# A three-helix minibinder against cobalt-precorrin 5A hydrolase

## The starting design and how it sits

The starting design is a 63-residue minibinder that meets its target mainly through helix 2, helix 3 and the loop between them. The target is cobalt-precorrin 5A hydrolase/precorrin-3B C17-methyltransferase from Gammaproteobacteria, possibly just one domain of it. Every structure and outcome here comes from a model's prediction, not from an experiment.

Target sequence: MKKDLTRCKGMPGVILGLGCRPGIPVAALERALGEGLTRVGLGPEAVQGVATIDRRGEEAGIQDLCRGHAWPLWCYPAQVLARVPVPHPSAALRRRLGTGSVAAAAALLAAGAPVRDLLLERHVYRDGEGQVVVAVARLPDMGAG

Starting binder sequence: SLLKRGNKMELKRKTQAVVDALRGQGRDDLADKMIEEMDILSAHFSDKELLNNFPSIVKDIVN

In silico complex, binder last:
């Protein structure tokens, strides 16, 4: 049973949605999520979990990220993600991966949230190690605890 | 590696050539779409995979 934390009531929670290549280092994921969270005025303390496509769920970088932050990880097959409405799906991605969205769709699905709670649909981070797409979905207020 | 850098540079060159051609045709809408879609794809596929499939990727984006 969790302690009652009502004096912190209204603390927003978010789910990070991530899309990335195989072999992405955890440092790139950390920089990407930091940039994405900054864009929506949040820090890592607001994050309640990470969501992605199931083919990336076993990536060492994503596992290390989630382990280091003690964040749960949700993974979804492309055909499930394809059914989640998002504002700007990619037709090229849908044809080549089976879904028009990974990061935004996964974040919304894991948050159980409607599209209006998609705070960030697509932040593309790139460096010499790779590219990461970050989405941020707000969890509905679950009774402020 | 040098091979990874070569693939990244070659993909950049091929993408820019398509973008330049589309802008020259007055299709700035498709040129902008090409840039955006390549950014999205690059977050999910390696440069080598994108190079190997580049003609079909262009068709996916501009058709």
């Amino acid at each position: 049973m969790k302690k009652d934390l009502t004096r912190c009531k209204g603390m927003p929670g978010v789910i990070l949605g991530l899309g990335c290549r195989p072999g992405i280092p955890v440092a790139a994921l950390e920089r990407a999520l930091g940039e994405g969270l900054t864009r929506v005025g949040l820090g890592p303390e607001a994050v309640q979990g990470v969501a992605t496509i199931d083919r990336r769920g076993e990536e060492a970088g994503i596992q290390d990220l989630c382990r280091g932050h003690a964040w749960p990880l949700w993974c979804y097959p492309a055909q499930v993600l394809a059914r989640v409405p998002v504002p700007h799906p990619s037709a090229a991605l849908r044809r080549r991966l089976g879904t028009g969205s990974v990061a935004a769709a996964a974040a919304l699905l894991a948050a159980g949230a409607p599209v209006r709670d998609l705070l960030l649909e697509r932040h593309v981070y790139r460096d010499g190690e790779g590219q990461v797409v970050v989405a941020v979905a707000r969890l509905p207020d679950m009774g402020a605890g | 590696s040098l091979l990874k850098r070569g693939n990244k540079m070659e993909l950049k060159r091929k993408t820019q050539a398509v973008v330049d051609a589309l802008r020259g045709q007055g299709r700035d809408d498709l040129a902008d779409k090409m840039i955006e879609e390549m950014d999205i794809l690059s977050a999910h596929f390696s440069d080598k995979e994108l190079l190997n499939n580049f003609p079909s990727i262009v068709k996916d984006i501009v058709n």

On binder helix 2, I40 and L41 cover the target surface around S90, A92 and L93. Binder E36 and D39 form salt bridges with target R122 and R126, while binder E37 hydrogen-bonds to target S90. The backbone of binder A43 bonds to that of target C20 and R21.

In the binder's loop, H44 nestles among target G19, L93, L97 and V102, and F45 lies against target R96 and L97. From helix 3, binder S56, I57 and D60 converge on target R96, with D60 also reaching R95.

Each candidate is made from the running best and compared with it. At first, that is the starting design.

## The loop and its flanking helices

Is the pair E37Q and F45N predicted to be beneficial, detrimental or neutral?

Strongly detrimental. The model cannot place this candidate reliably, so its contacts are unknown. The replacements remove a negative charge beside target S90 and an aromatic ring beside target R96 and L97. Either loss could matter, and the pair is discarded.

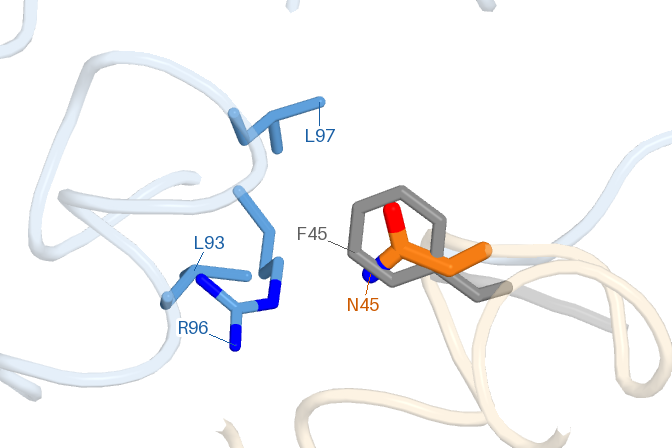
F45N is shown near target L93, R96 and L97, with the old side chain gray, the new one orange and target residues blue. Throughout, dashed lines are the polar contacts of just the one model drawn; the text follows the consensus of the predictions, so the two can differ.

Is the H44D variant expected to outperform the running best at binding?

No, it is predicted to underperform. Aspartate keeps the histidine's contacts with target L93 and L97 and adds a backbone hydrogen bond to target R55, but loses target G19 and V102. Placing a negative charge among nonpolar side chains is probably costly, since it must shed water. H44 stays for now.

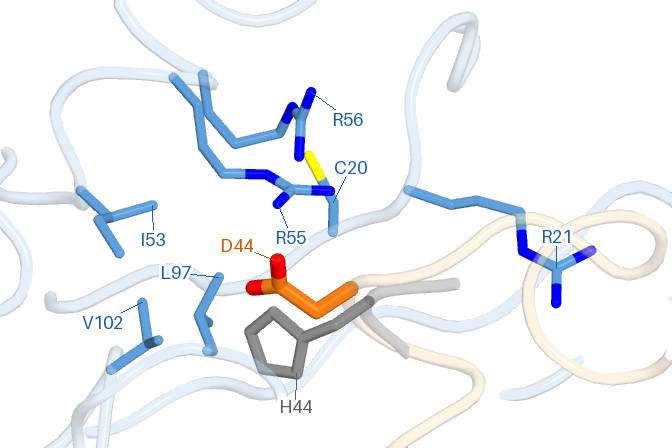
H44D is shown with target C20, R21, R55, R56, L97 and V102.

In which direction do S42Q, S56A and D60E shift predicted affinity?

Neither; it is likely about unchanged. Binder Q42 keeps the backbone bond to target R21 and adds contact with target Q131. Binder A56 loses serine's hydrogen bond to target R96, while E60 preserves the salt bridges to target R95 and R96 but leaves A92. Small gains and losses may cancel, and none of these replacements is carried forward.

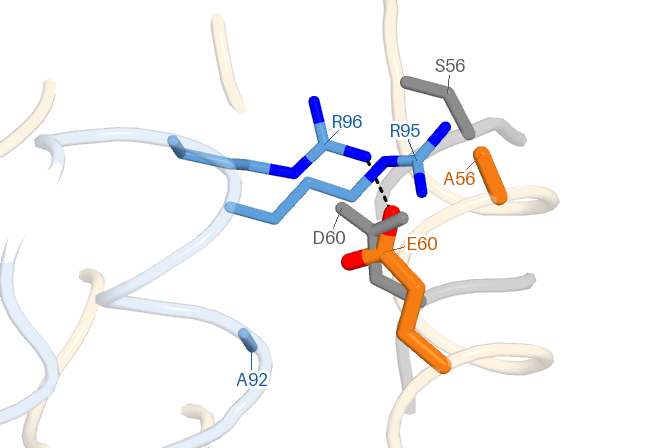
D60E and S56A are shown with target A92, R95 and R96.

Which label fits the prediction for F45Q: beneficial, detrimental or neutral?

Detrimental. The backbone bond to target R21 survives, but glutamine gives up the ring's contacts with target R96 and L97. A polar amide seems a poor partner for a leucine and the hydrocarbon stem of an arginine. The replacement is dropped.

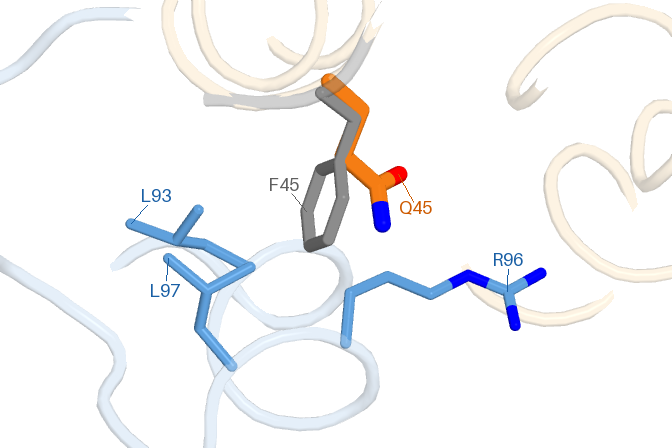
F45Q is shown beside target L93, R96 and L97.

Does a candidate with I40K, H44R and I61T beat the running best in predicted binding?

No, it falls far short, and no dependable binding arrangement emerges. Binder I40 and H44 both touch target L93, so long, positively charged replacements plausibly clash with that nonpolar surface and the arginines around it. Binder I61 only grazes target A92 beforehand. The blame cannot be divided, and all are discarded.

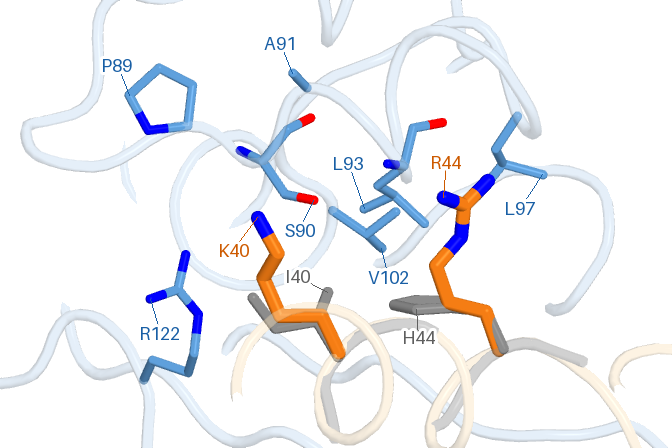
H44R and I40K, laid onto the earlier design's pose, are shown with target S90, L93, L97, V102 and R122.

Which way do T15V and S42K move the expected affinity?

Neither way to any clear degree. Binder position 15 has no lasting target contact as threonine or valine. Binder K42 retains the backbone bond to target R21 and leans against target Q131, which also gains a backbone hydrogen bond with binder D39. These extra contacts bring no evident benefit, so the running best stands.

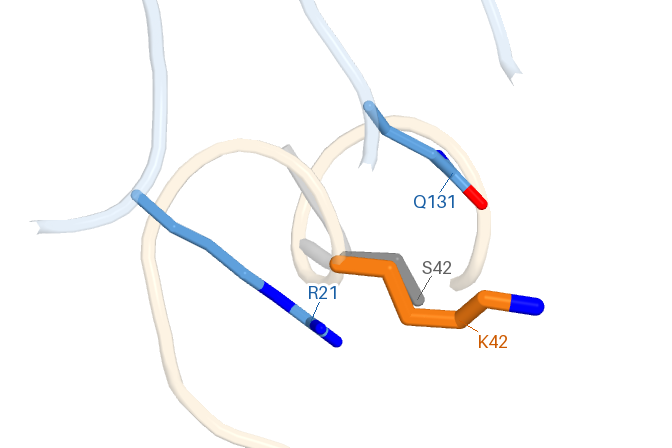
S42K is shown with target R21 and Q131.

Taken together, are E37N, H44L and S46R modelled as beneficial, detrimental or neutral?

Strongly detrimental, with the binder's placement left uncertain. The candidate removes the acid beside target S90, changes the shape of the side chain at binder position 44, and puts an arginine where binder S46 skims target R21. Charge repulsion is one possibility, but no single cause can be assigned. Nothing is kept.

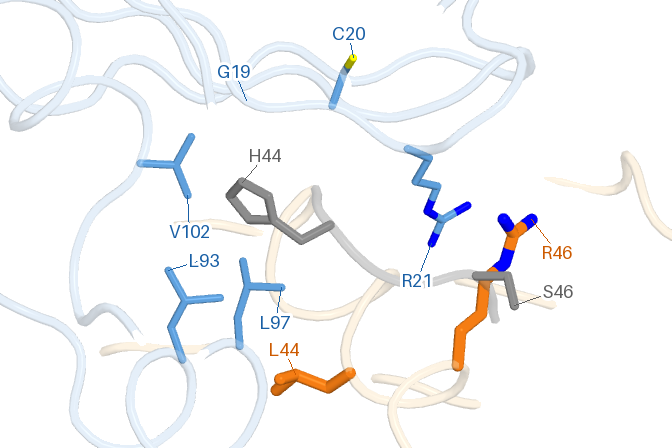
H44L and S46R, laid onto the earlier design's pose, are shown with target G19, C20, R21, L93, L97 and V102.

Should the variant with F45L and N53Q outperform the running best at binding?

Yes, it is predicted to. Binder L45 keeps the backbone bond to target R21 and the contact with target R96, though it loses close contact with L97. Where binder N53 hardly reaches target R96, the longer Q53 lies along it and hydrogen-bonds to it. That reach may explain the gain, but neither replacement is tested alone. Both enter the running best.

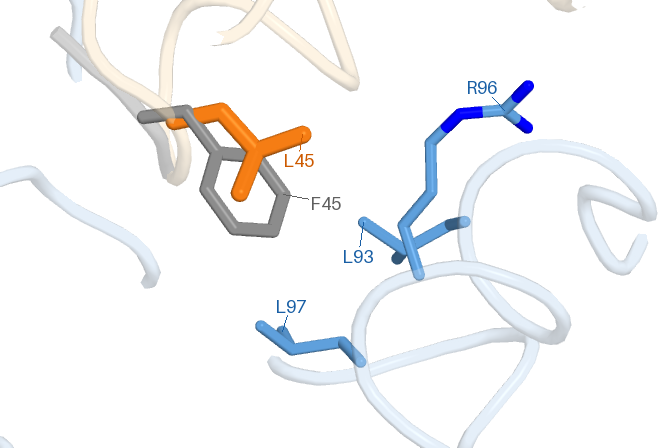
F45L is shown with target L93, R96 and L97.

## Helix 1, helix 2 and the adjoining loop

Where does predicted affinity go with K4E, M34F and S42K?

Upward; it likely rises. Binder positions 4 and 34 make no sustained target contact before or after, and K42 again adds contact with target Q131. Since S42K alongside T15V makes little difference, the contacts do not explain this gain well. An effect on the binder's own fold or charge is possible. All three are carried forward.

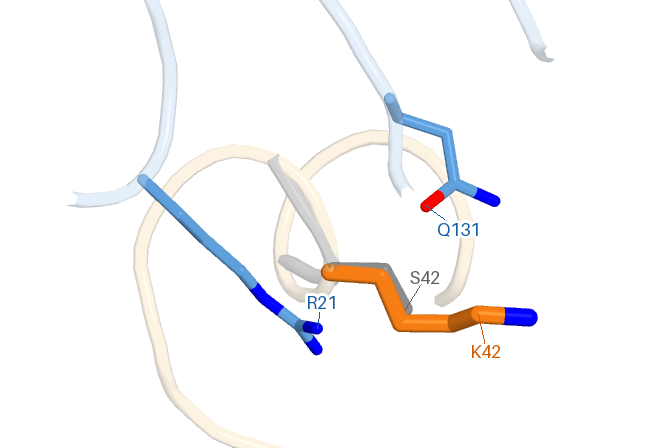
S42K is shown beside target R21 and Q131.

Does the model class E37N alone as beneficial, detrimental or neutral?

Strongly detrimental. Asparagine still hydrogen-bonds to target S90, so the contacts do not account for the drop. Glutamate's length, its negative charge near an arginine-rich surface, or its greater liking for helices may matter. This replacement could also have contributed to the earlier result with H44L and S46R. Binder E37 is retained.

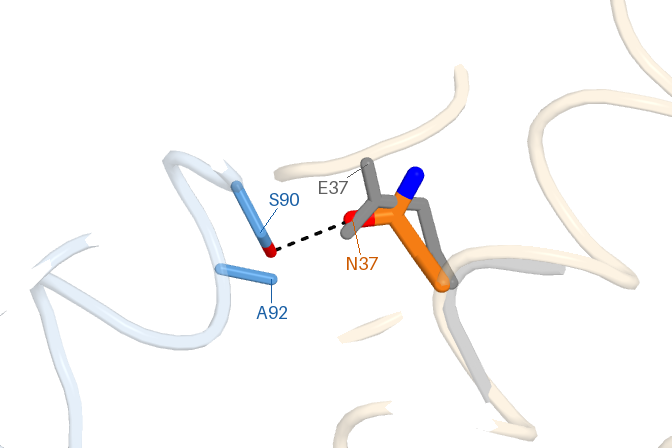
E37N is shown with target S90 and A92.

Is H44N predicted to bind better than the running best?

Yes, it outperforms in the model. Asparagine loses target G19 but keeps L93, L97 and V102, and adds a backbone hydrogen bond to target R56. Nearby, binder A43 gains contact with target V132 and V133, and binder S46 with target P22. Meanwhile, binder K42, A43 and L45 lose their backbone bonds to target R21.

The loop appears to settle differently around a compact side chain. Aspartate is similar in size yet fares worse than histidine, which suggests that being uncharged matters. N44 joins the running best.

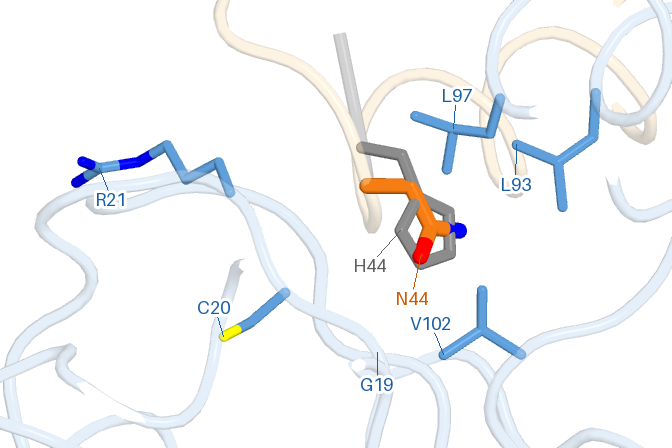
H44N is shown with target G19, C20, R21, L93, L97 and V102.

## Helices 2 and 3 along the target helix

In which direction is affinity expected to move with L41I, Q53H and I57P?

Sharply downward. Binder I41 keeps target A92 but trades L93 for R96. Binder H53 makes a backbone hydrogen bond with target R96 without lying along it as glutamine does. Binder P57 loses target R96 altogether, and proline probably distorts helix 3: binder S56 also loses its bond to R96, and I61 its contact with target A92. The individual effects cannot be separated, and the candidate is set aside.

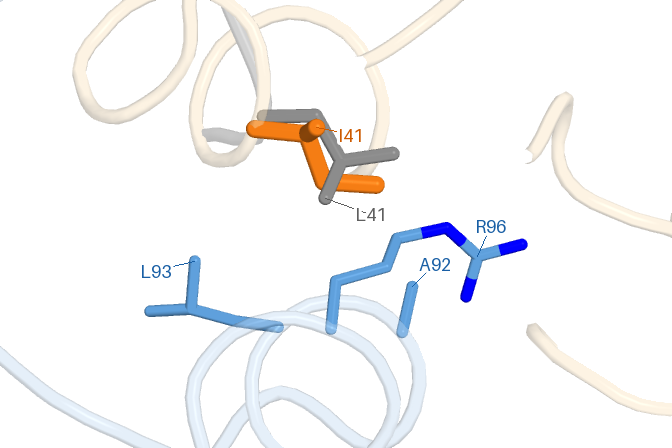
L41I is shown with target A92, L93 and R96.

Is I61W beneficial, detrimental or neutral for predicted binding?

Strongly detrimental. In the running best, binder I61 rests against target A92, whereas tryptophan finds no lasting contact. The salt bridge between binder E36 and target R122 also disappears. The large ring may fit poorly and shift the helices, so I61 stays.

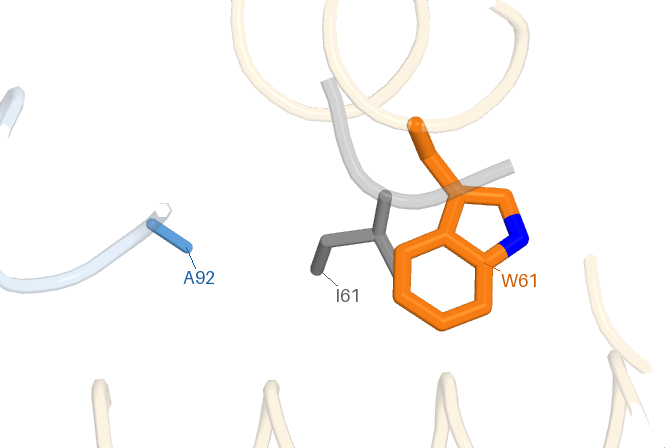
I61W is shown near target A92.

Does the I40M and L41A variant surpass the running best in modelled binding?

No, it underperforms by a wide margin. Binder M40 keeps target R122 and reaches V133 but leaves S90 and L93. Binder A41 loses target A92 and only brushes L93. Binder E36 also loses its salt bridge, and D39 its hydrogen bond to target Q131. Uncovering target L93 is a likely cause, and neither replacement is kept.

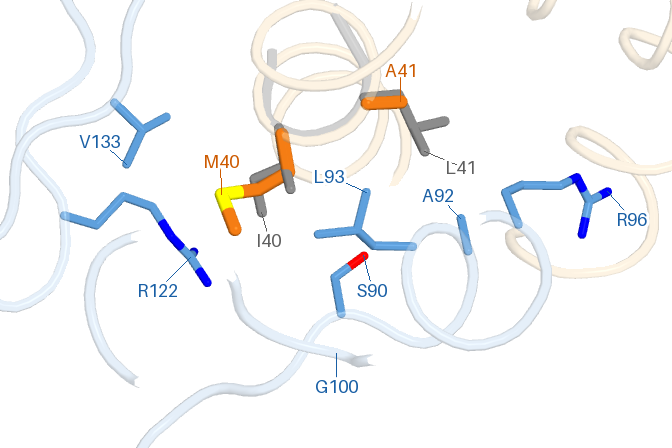
I40M and L41A are shown with target S90, A92, L93, R122 and V133.

## The rim and center of the interface

What is the predicted direction of affinity with K8L, K42Y and L45A?

Steeply downward. Binder L8 removes a positive charge near target R21 but also loses lysine's hydrogen bond to the backbone of target G128. Binder Y42 touches target Q131 as lysine does. Binder L45 makes only glancing contacts by this stage, and alanine loses the one with target R96. Binder D47 even gains a salt bridge to target R21, so these modest changes leave the size of the drop unexplained. The running best stands.

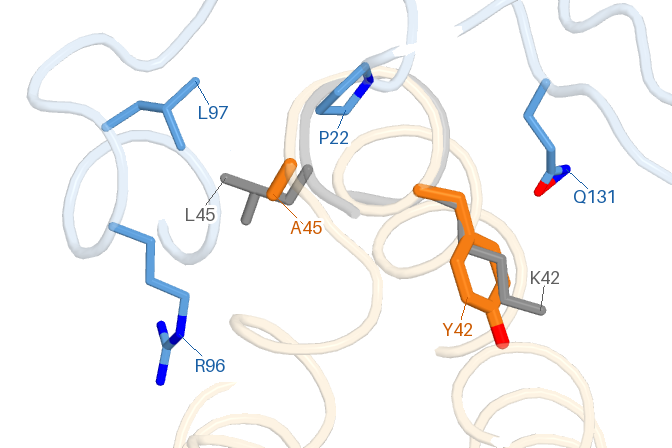
L45A and K42Y are shown with target P22, R96, L97 and Q131.

How does the prediction rate I57F: beneficial, detrimental or neutral?

Strongly detrimental. Both side chains lie against target R96, so the contacts offer no clear reason. A rigid, bulky ring may fit less well than isoleucine between the binder's helices and that arginine. Binder I57 remains.

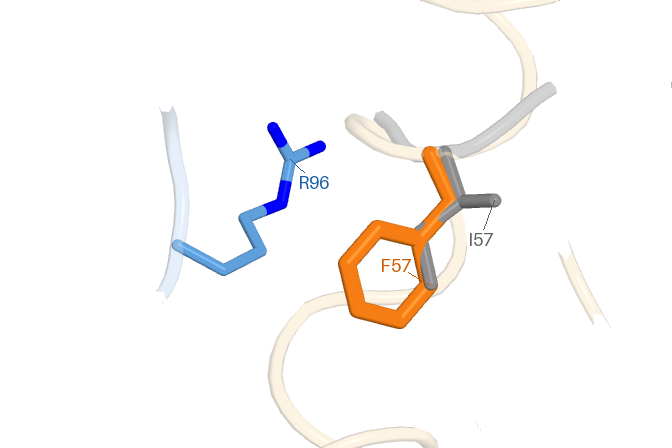
I57F is shown against target R96.

Is a candidate carrying D39G, A43L and N44Y expected to outdo the running best at binding?

No, it is predicted to underperform. Binder G39 retains a backbone bond to target Q131 but loses the salt bridge to target R126 and the contact with V124. Binder L43 gains target G19 and a backbone bond to R56, yet gives up target V132 and the backbone pairing with C20. Binder Y44 keeps target L93, L97 and V102 but loses its own bond to R56. Crowding and the missing salt bridge may both contribute, and none of the replacements is adopted.

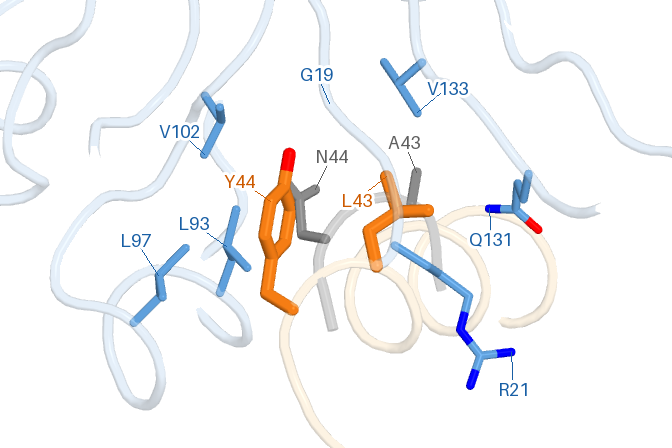
N44Y and A43L are shown with target G19, L93, L97, V102, Q131 and V133.

## What this target wants from a binder

The best design overall carries K4E, M34F, S42K, H44N, F45L and N53Q. It is predicted to bind far better than the starting design, with a confidently modelled interface.

Final binder sequence: SLLERGNKMELKRKTQAVVDALRGQGRDDLADKFIEEMDILKANLSDKELLNQFPSIVKDIVN

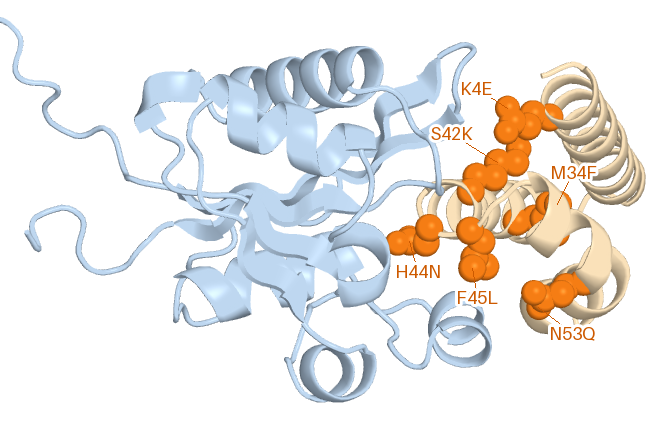
The whole final complex is shown with the target pale blue, the binder pale orange and the side chains that differ from the start as orange spheres.

The predictions favor nonpolar cover for target A92 and L93, supplied by binder I40 and L41. At binder position 44, they favor compact, uncharged asparagine against target L93, L97 and V102. Beside it, small A43 pairs with the backbone of target C20 and touches the strand at Q131 to V133, although its role is never isolated.

Around this center, the favored design meets the target's arginines with acids: binder E36 with R122, D39 with R126, and D60 with R95 and R96. Binder Q53, S56 and I57 further surround target R96. Glutamate is strongly preferred to asparagine at binder position 37, and position 45 appears to suit a sizeable nonpolar side chain. Position 42 seems comparatively tolerant.

The predictions argue against aspartate at binder position 44, glutamine at 45, phenylalanine at 57 and tryptophan at 61. With less certainty, because these appear only in combinations, they also disfavor positive charges at 40 and 44, proline in helix 3, and any change that pulls positions 40 and 41 away from target L93.